# Tuning a nanobody against a DUF2185 protein

The target was a bacterial DUF2185 domain-containing protein, possibly a single domain of a longer chain. Its binding site combined hydrophobic side chains on several strands with acidic residues in and around them.

Target sequence: MKLNDESDNKPVITTRYVLDANSLITYVVYDEDGDWQFFSDEDITESDACVVSVKQILELDDSLNELDLKPGQAAERSDADAPWQTIKQKSSRNNSFAEDDEN

Starting nanobody: QVQLVESGGALVQPGGSLRLSCAASGRTSDVSIFRWYRQAPGKEREWVAYIDLDRNKPLYEDSVKGRFTISRDDARNTVYLQMNSLKPEDTAVYYCAAIDLRGRGTPNYWGQGTQVTVSS

All structures and binding outcomes here were predicted from modeled complexes, and none was measured. Residues are numbered sequentially along each chain, not by an antibody scheme.

At the start, the nanobody's three binding loops, CDR1 to CDR3, covered the target's P11, I13, F39, A49 and V51, while framework residues helped engage its D33 and D35. Each round made one change to the best design so far, the incumbent.

Round 1. L101F seemed to hurt predicted binding. In CDR3, the leucine had rested against the target's I13, F39 and A49, but with phenylalanine the nanobody could not be placed reliably. The rigid ring may have been too bulky for that hydrophobic patch, and leucine stayed.

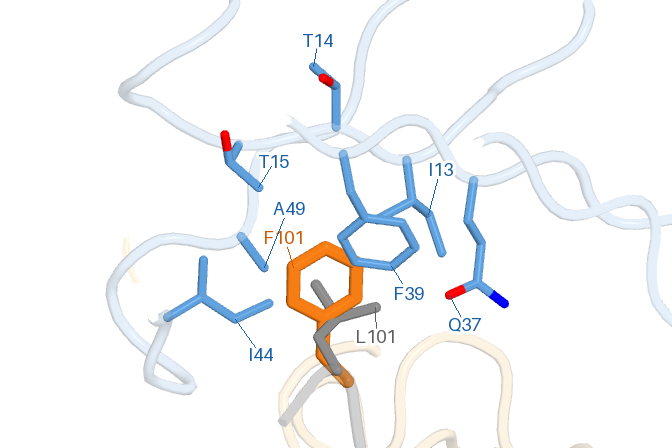
L101F near the target's I13, F39 and A49, with the old side chain in gray, the new one in orange and target residues in blue. Dashes in these pictures mark polar contacts in a single prediction; the description keeps to bonds found in a majority of the models.

Round 2. I99T was predicted to lower affinity sharply and was dropped. The CDR3 isoleucine had touched the target's I13, whereas the variant gave no dependable binding geometry. Threonine is also branched but is smaller and polar, so the position probably needed a hydrophobic side chain.

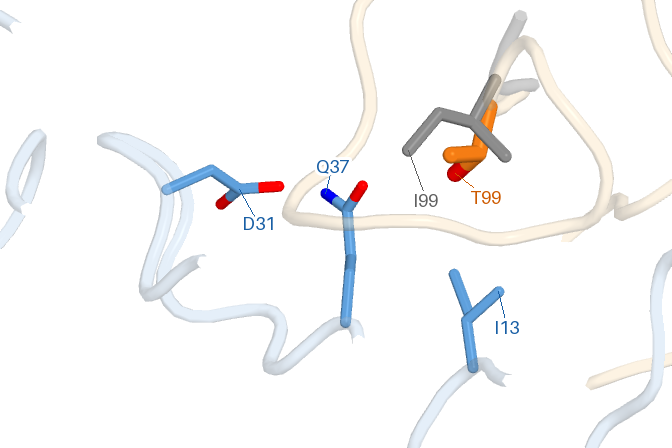
I99T laid onto the earlier design's pose, near the target's I13, D31 and Q37.

Round 3. With I33L, modeled binding stayed about level, leaving the incumbent in place. Both side chains reached from CDR1 to the target's I13, A49 and V51, as suits two similar isomers. Elsewhere, the binder's D52 and I99 lost their packing against the target's C50 and I13, respectively, at little apparent cost.

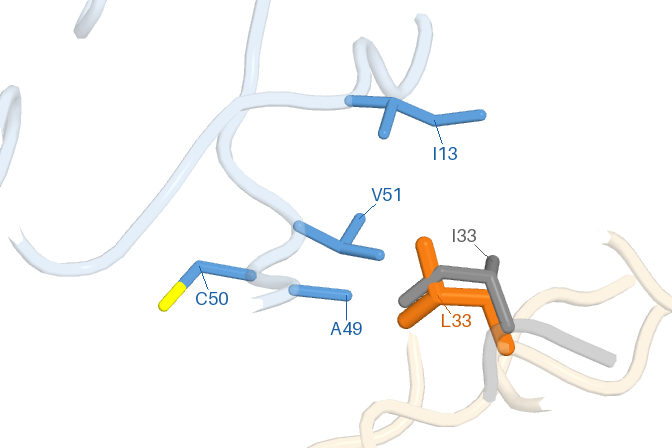
I33L beside the target's I13, A49, C50 and V51.

Round 4. G105R appeared to hurt predicted binding badly, so glycine remained. Its backbone had hydrogen-bonded to the target's Q37, and no trustworthy complex emerged with arginine. This part of CDR3 may need glycine's flexibility or lack room for a long side chain.

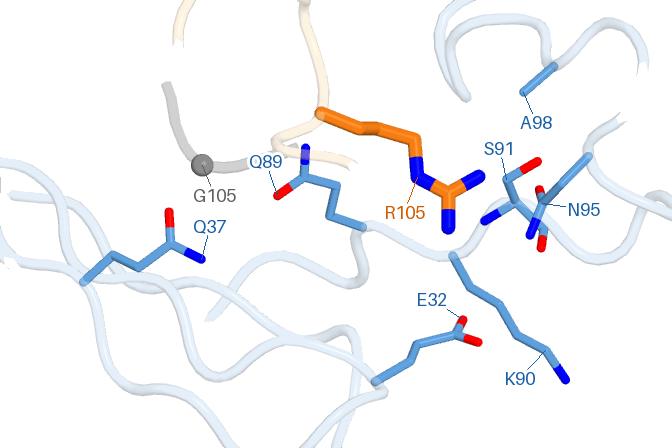
G105R laid onto the earlier design's pose, near the target's E32, Q37 and Q89.

Round 5. I33F came out as affinity-lowering in the predictions and was set aside. Isoleucine had nestled among the target's I13, A49 and V51, while phenylalanine left the nanobody's placement uncertain. Since leucine had been tolerated, the likely problem was the ring's size or shape.

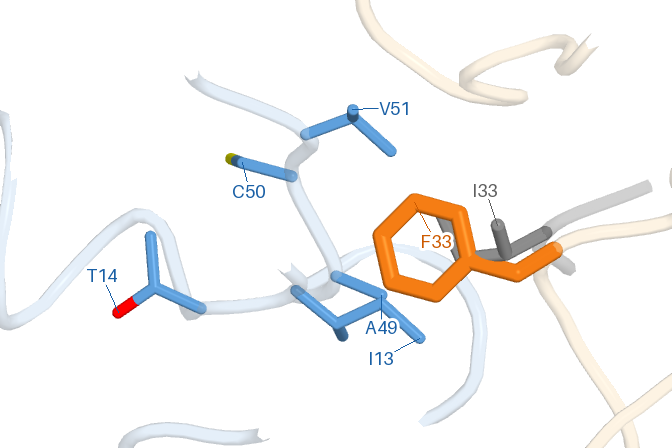
I33F beside the target's I13, A49 and V51.

Round 6. With D54N, predicted binding rose, and the variant became the incumbent. The CDR2 aspartate had made no lasting contact. Asparagine hydrogen-bonded to the target's backbone at E46, S47 and A49 and leaned on S47, while the binder's R102 gained contact with the target's T45. An amide can donate hydrogen bonds where a carboxylate cannot, and shedding a negative charge near an acidic stretch probably helped too.

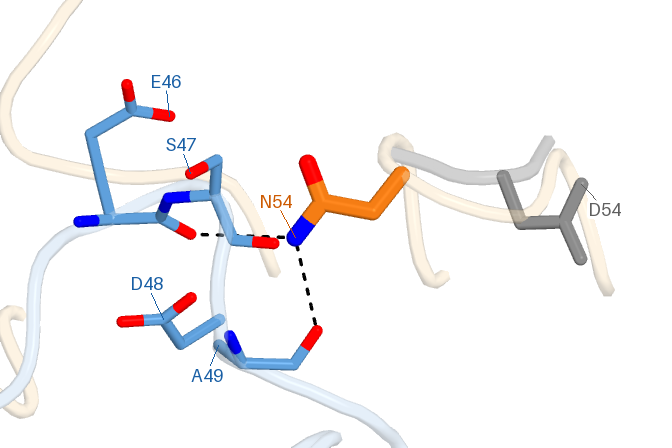
D54N alongside the target's E46, S47, D48 and A49.

Round 7. P107A seemed to help modeled binding and was carried forward with D54N. Neither residue at this CDR3 position touched the target consistently. The binder's R55 gained packing against the target's L19, while its N54 lost the bond to the target's E46 backbone. These shifts do not clearly explain the gain, though removing proline may have relaxed the loop.

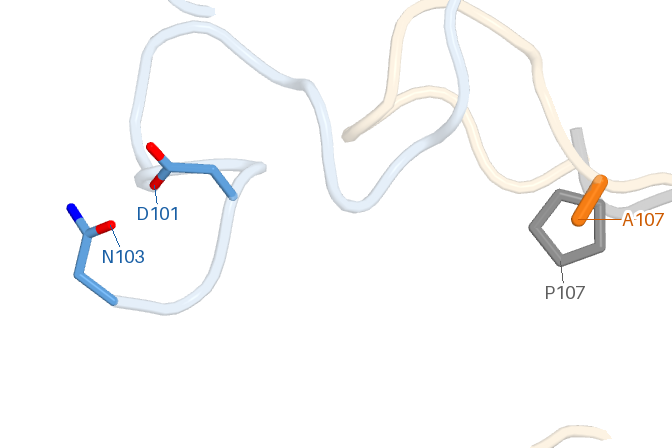
P107A with the target's D101 and N103.

Round 8. V31I was predicted to roughly preserve affinity and was not adopted. Both CDR1 side chains only grazed the target's E46, so the extra carbon presumably had little to do. The binder's N54 regained its bond to that residue's backbone, and its R55 slipped off the target's L19.

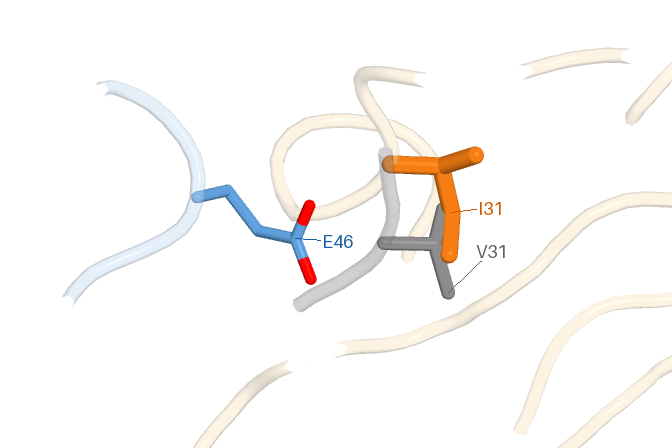
V31I near the target's E46.

Round 9. Given R55N, computed binding held about steady, and arginine stayed. From CDR2, it had formed a salt bridge with the target's D20 and lain against L19 and C50, whereas asparagine merely brushed the target's A49 and C50. New hydrogen bonds from the binder's S32, N54 and L101 to the target's E46 may have offset the loss.

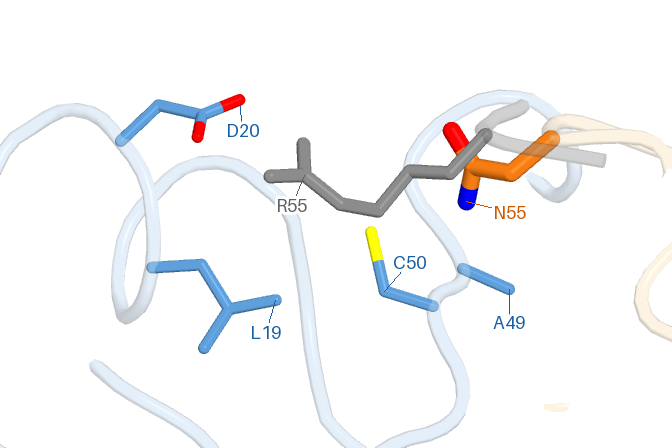
R55N near the target's L19, D20, A49 and C50.

Round 10. N54P looked harmful to predicted binding and was discarded. Proline kept asparagine's packing against the target's S47 and added A49, but the binder's R55 and L59 lost contact with the target's L19 and V52, respectively. Proline restricts the backbone and cannot donate hydrogen bonds, either of which could have outweighed the added contact.

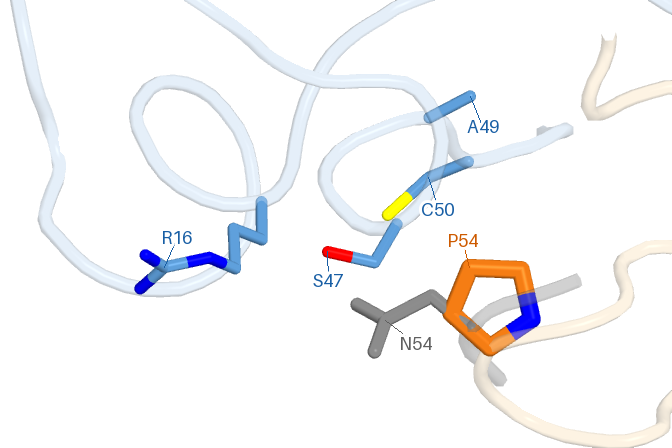
N54P near the target's R16, S47, A49 and C50.

Round 11. D52L was modeled as affinity-lowering, so aspartate remained. This CDR2 residue had sat against the target's C50 and V51 and hydrogen-bonded to the V51 backbone. Leucine extended the packing to A49 but lost the bond. The binder's I33 also left the target's V51, and its R55 left the target's L19 and D20, suggesting that the aspartate helped position its neighbors.

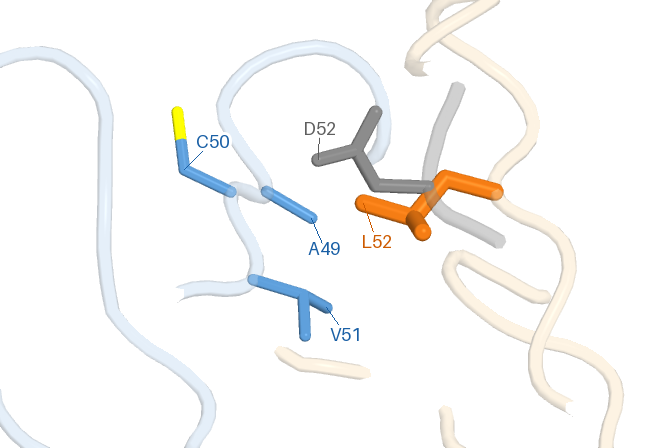
D52L beside the target's A49, C50 and V51.

Round 12. With L101I, expected binding rose, and the change joined D54N/P107A in the incumbent. Isoleucine kept the target's F39 and A49 as partners and traded I13 for I44. The binder's N54 recovered its bond to the target's E46 backbone, although contacts with the target's L19 and V52 lapsed. Branching closer to the backbone may have fitted this patch better than leucine's shape or phenylalanine's ring.

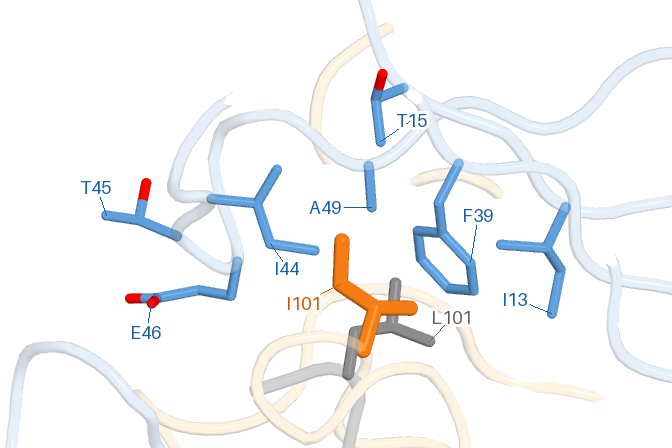
L101I among the target's I13, F39, I44 and A49.

Round 13. I99K appeared to damage modeled binding severely and was rejected. Lysine kept isoleucine's contact with the target's I13 and added salt bridges to its D31, D33 and D35. However, the binder's N108 and W110 lost hydrogen bonds to the target's D31 and D33, respectively, and its D100 came near the target's like-charged E46. Burying a charge may have cost more than the bridges repaid, consistent with the hydrophobic preference that threonine had suggested.

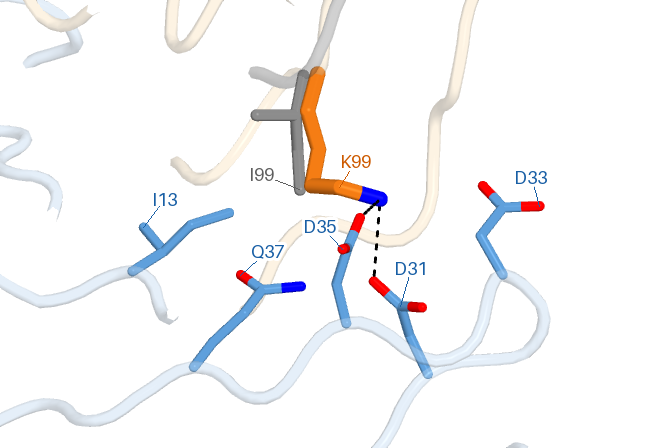
I99K among the target's I13, D31, D33 and D35.

Round 14. N108S was computed to leave affinity much the same, and the incumbent stood. The CDR3 asparagine had hydrogen-bonded to the target's D31 and D33, while the shorter serine reached only D33. The second bond may have been dispensable, or balanced by new contacts from the binder's S32 and Y50.

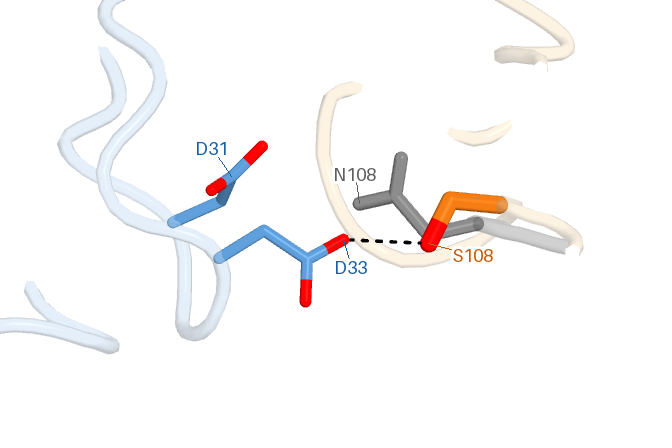
N108S beside the target's D31 and D33.

Round 15. With K57Y, predicted binding hardly moved, and lysine was retained. It had only skimmed the target's V51 and Q56, and tyrosine found no regular partner. This CDR2 position seemed too peripheral to matter much, despite some rearrangement around the target's E46.

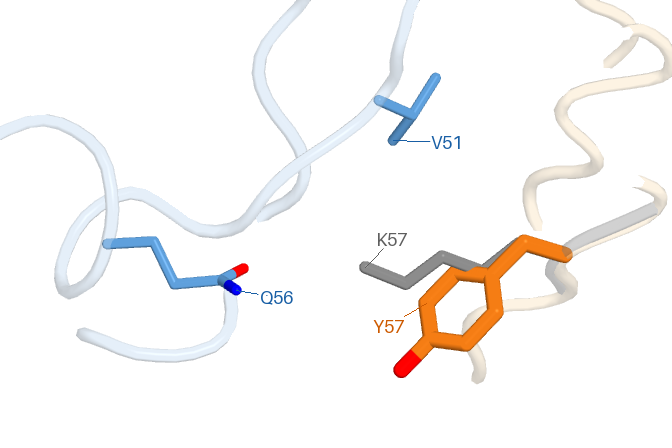
K57Y near the target's V51 and Q56.

Round 16. I101K seemed to weaken predicted binding greatly and was not kept. Isoleucine had covered the target's F39, I44 and A49, but lysine yielded no convincing docked arrangement. A charged tip was probably a poor match for those nonpolar side chains, even with acidic residues nearby.

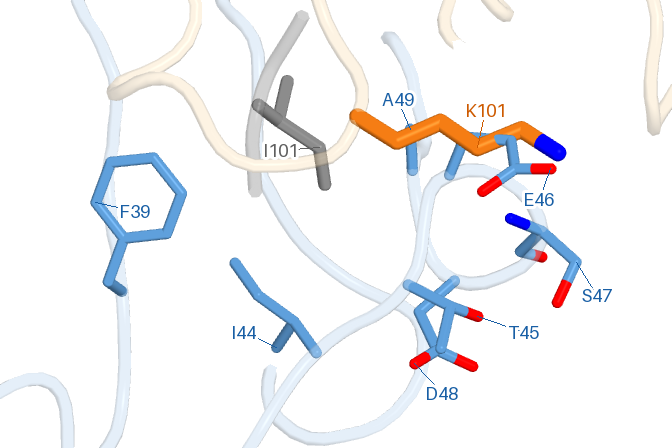
I101K laid onto the earlier design's pose, near the target's F39, I44, E46 and A49.

Round 17. D52K was predicted to be strongly affinity-lowering, and aspartate stayed. Lysine touched only the target's A49, giving up the packing against C50 and V51 and the backbone hydrogen bond. The binder's N54 also lost its hold on the target's E46 and S47. As with leucine, replacing the short aspartate apparently unsettled other parts of CDR2.

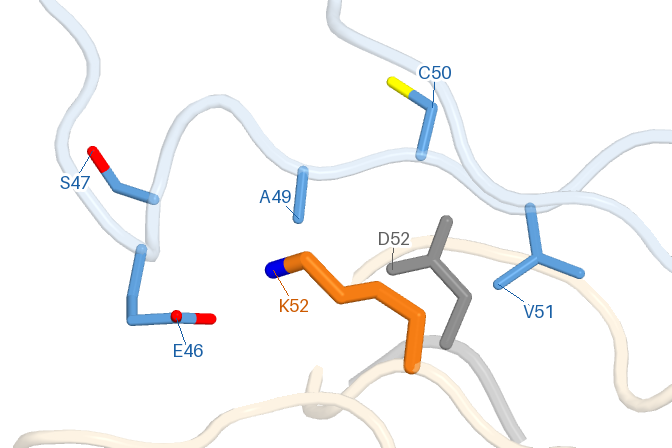
D52K near the target's E46, S47, A49, C50 and V51.

The best design overall was D54N/P107A/L101I. It was predicted to bind far better than the starting nanobody, with moderate confidence in the modeled interface.

Final nanobody: QVQLVESGGALVQPGGSLRLSCAASGRTSDVSIFRWYRQAPGKEREWVAYIDLNRNKPLYEDSVKGRFTISRDDARNTVYLQMNSLKPEDTAVYYCAAIDIRGRGTANYWGQGTQVTVSS

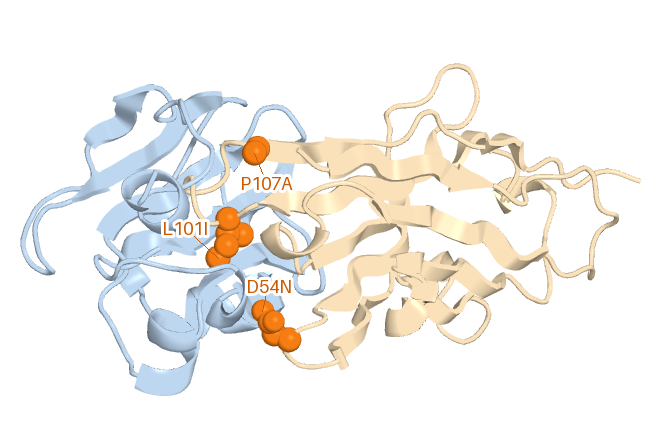
The final complex, with the target in pale blue, the binder in pale orange and the side chains changed by D54N/P107A/L101I as orange spheres.

For this target, the predictions favored medium-sized aliphatic side chains at the center of the interface: isoleucine or leucine at binder position 33, and isoleucine at 99 and 101, together covering the target's I13, F39, I44, A49 and V51. In CDR2, they favored short polar residues, D52 and N54, that hydrogen-bonded to the target's backbone. In CDR3, they preferred glycine to arginine at 105 and alanine to proline at 107. The binder's R35, Y37, Y50 and W110 engaged the target's D33 and D35 but were never varied, while binder positions 31, 55, 57 and 108 each tolerated the one change tried.

The predictions argued against giving the binder phenylalanine at 33 or 101, threonine at 99, leucine at 52 or proline at 54. They weighed heavily against lysine at 52, 99 or 101: acidic as this target is, added positive charge was no substitute for a side chain that fitted.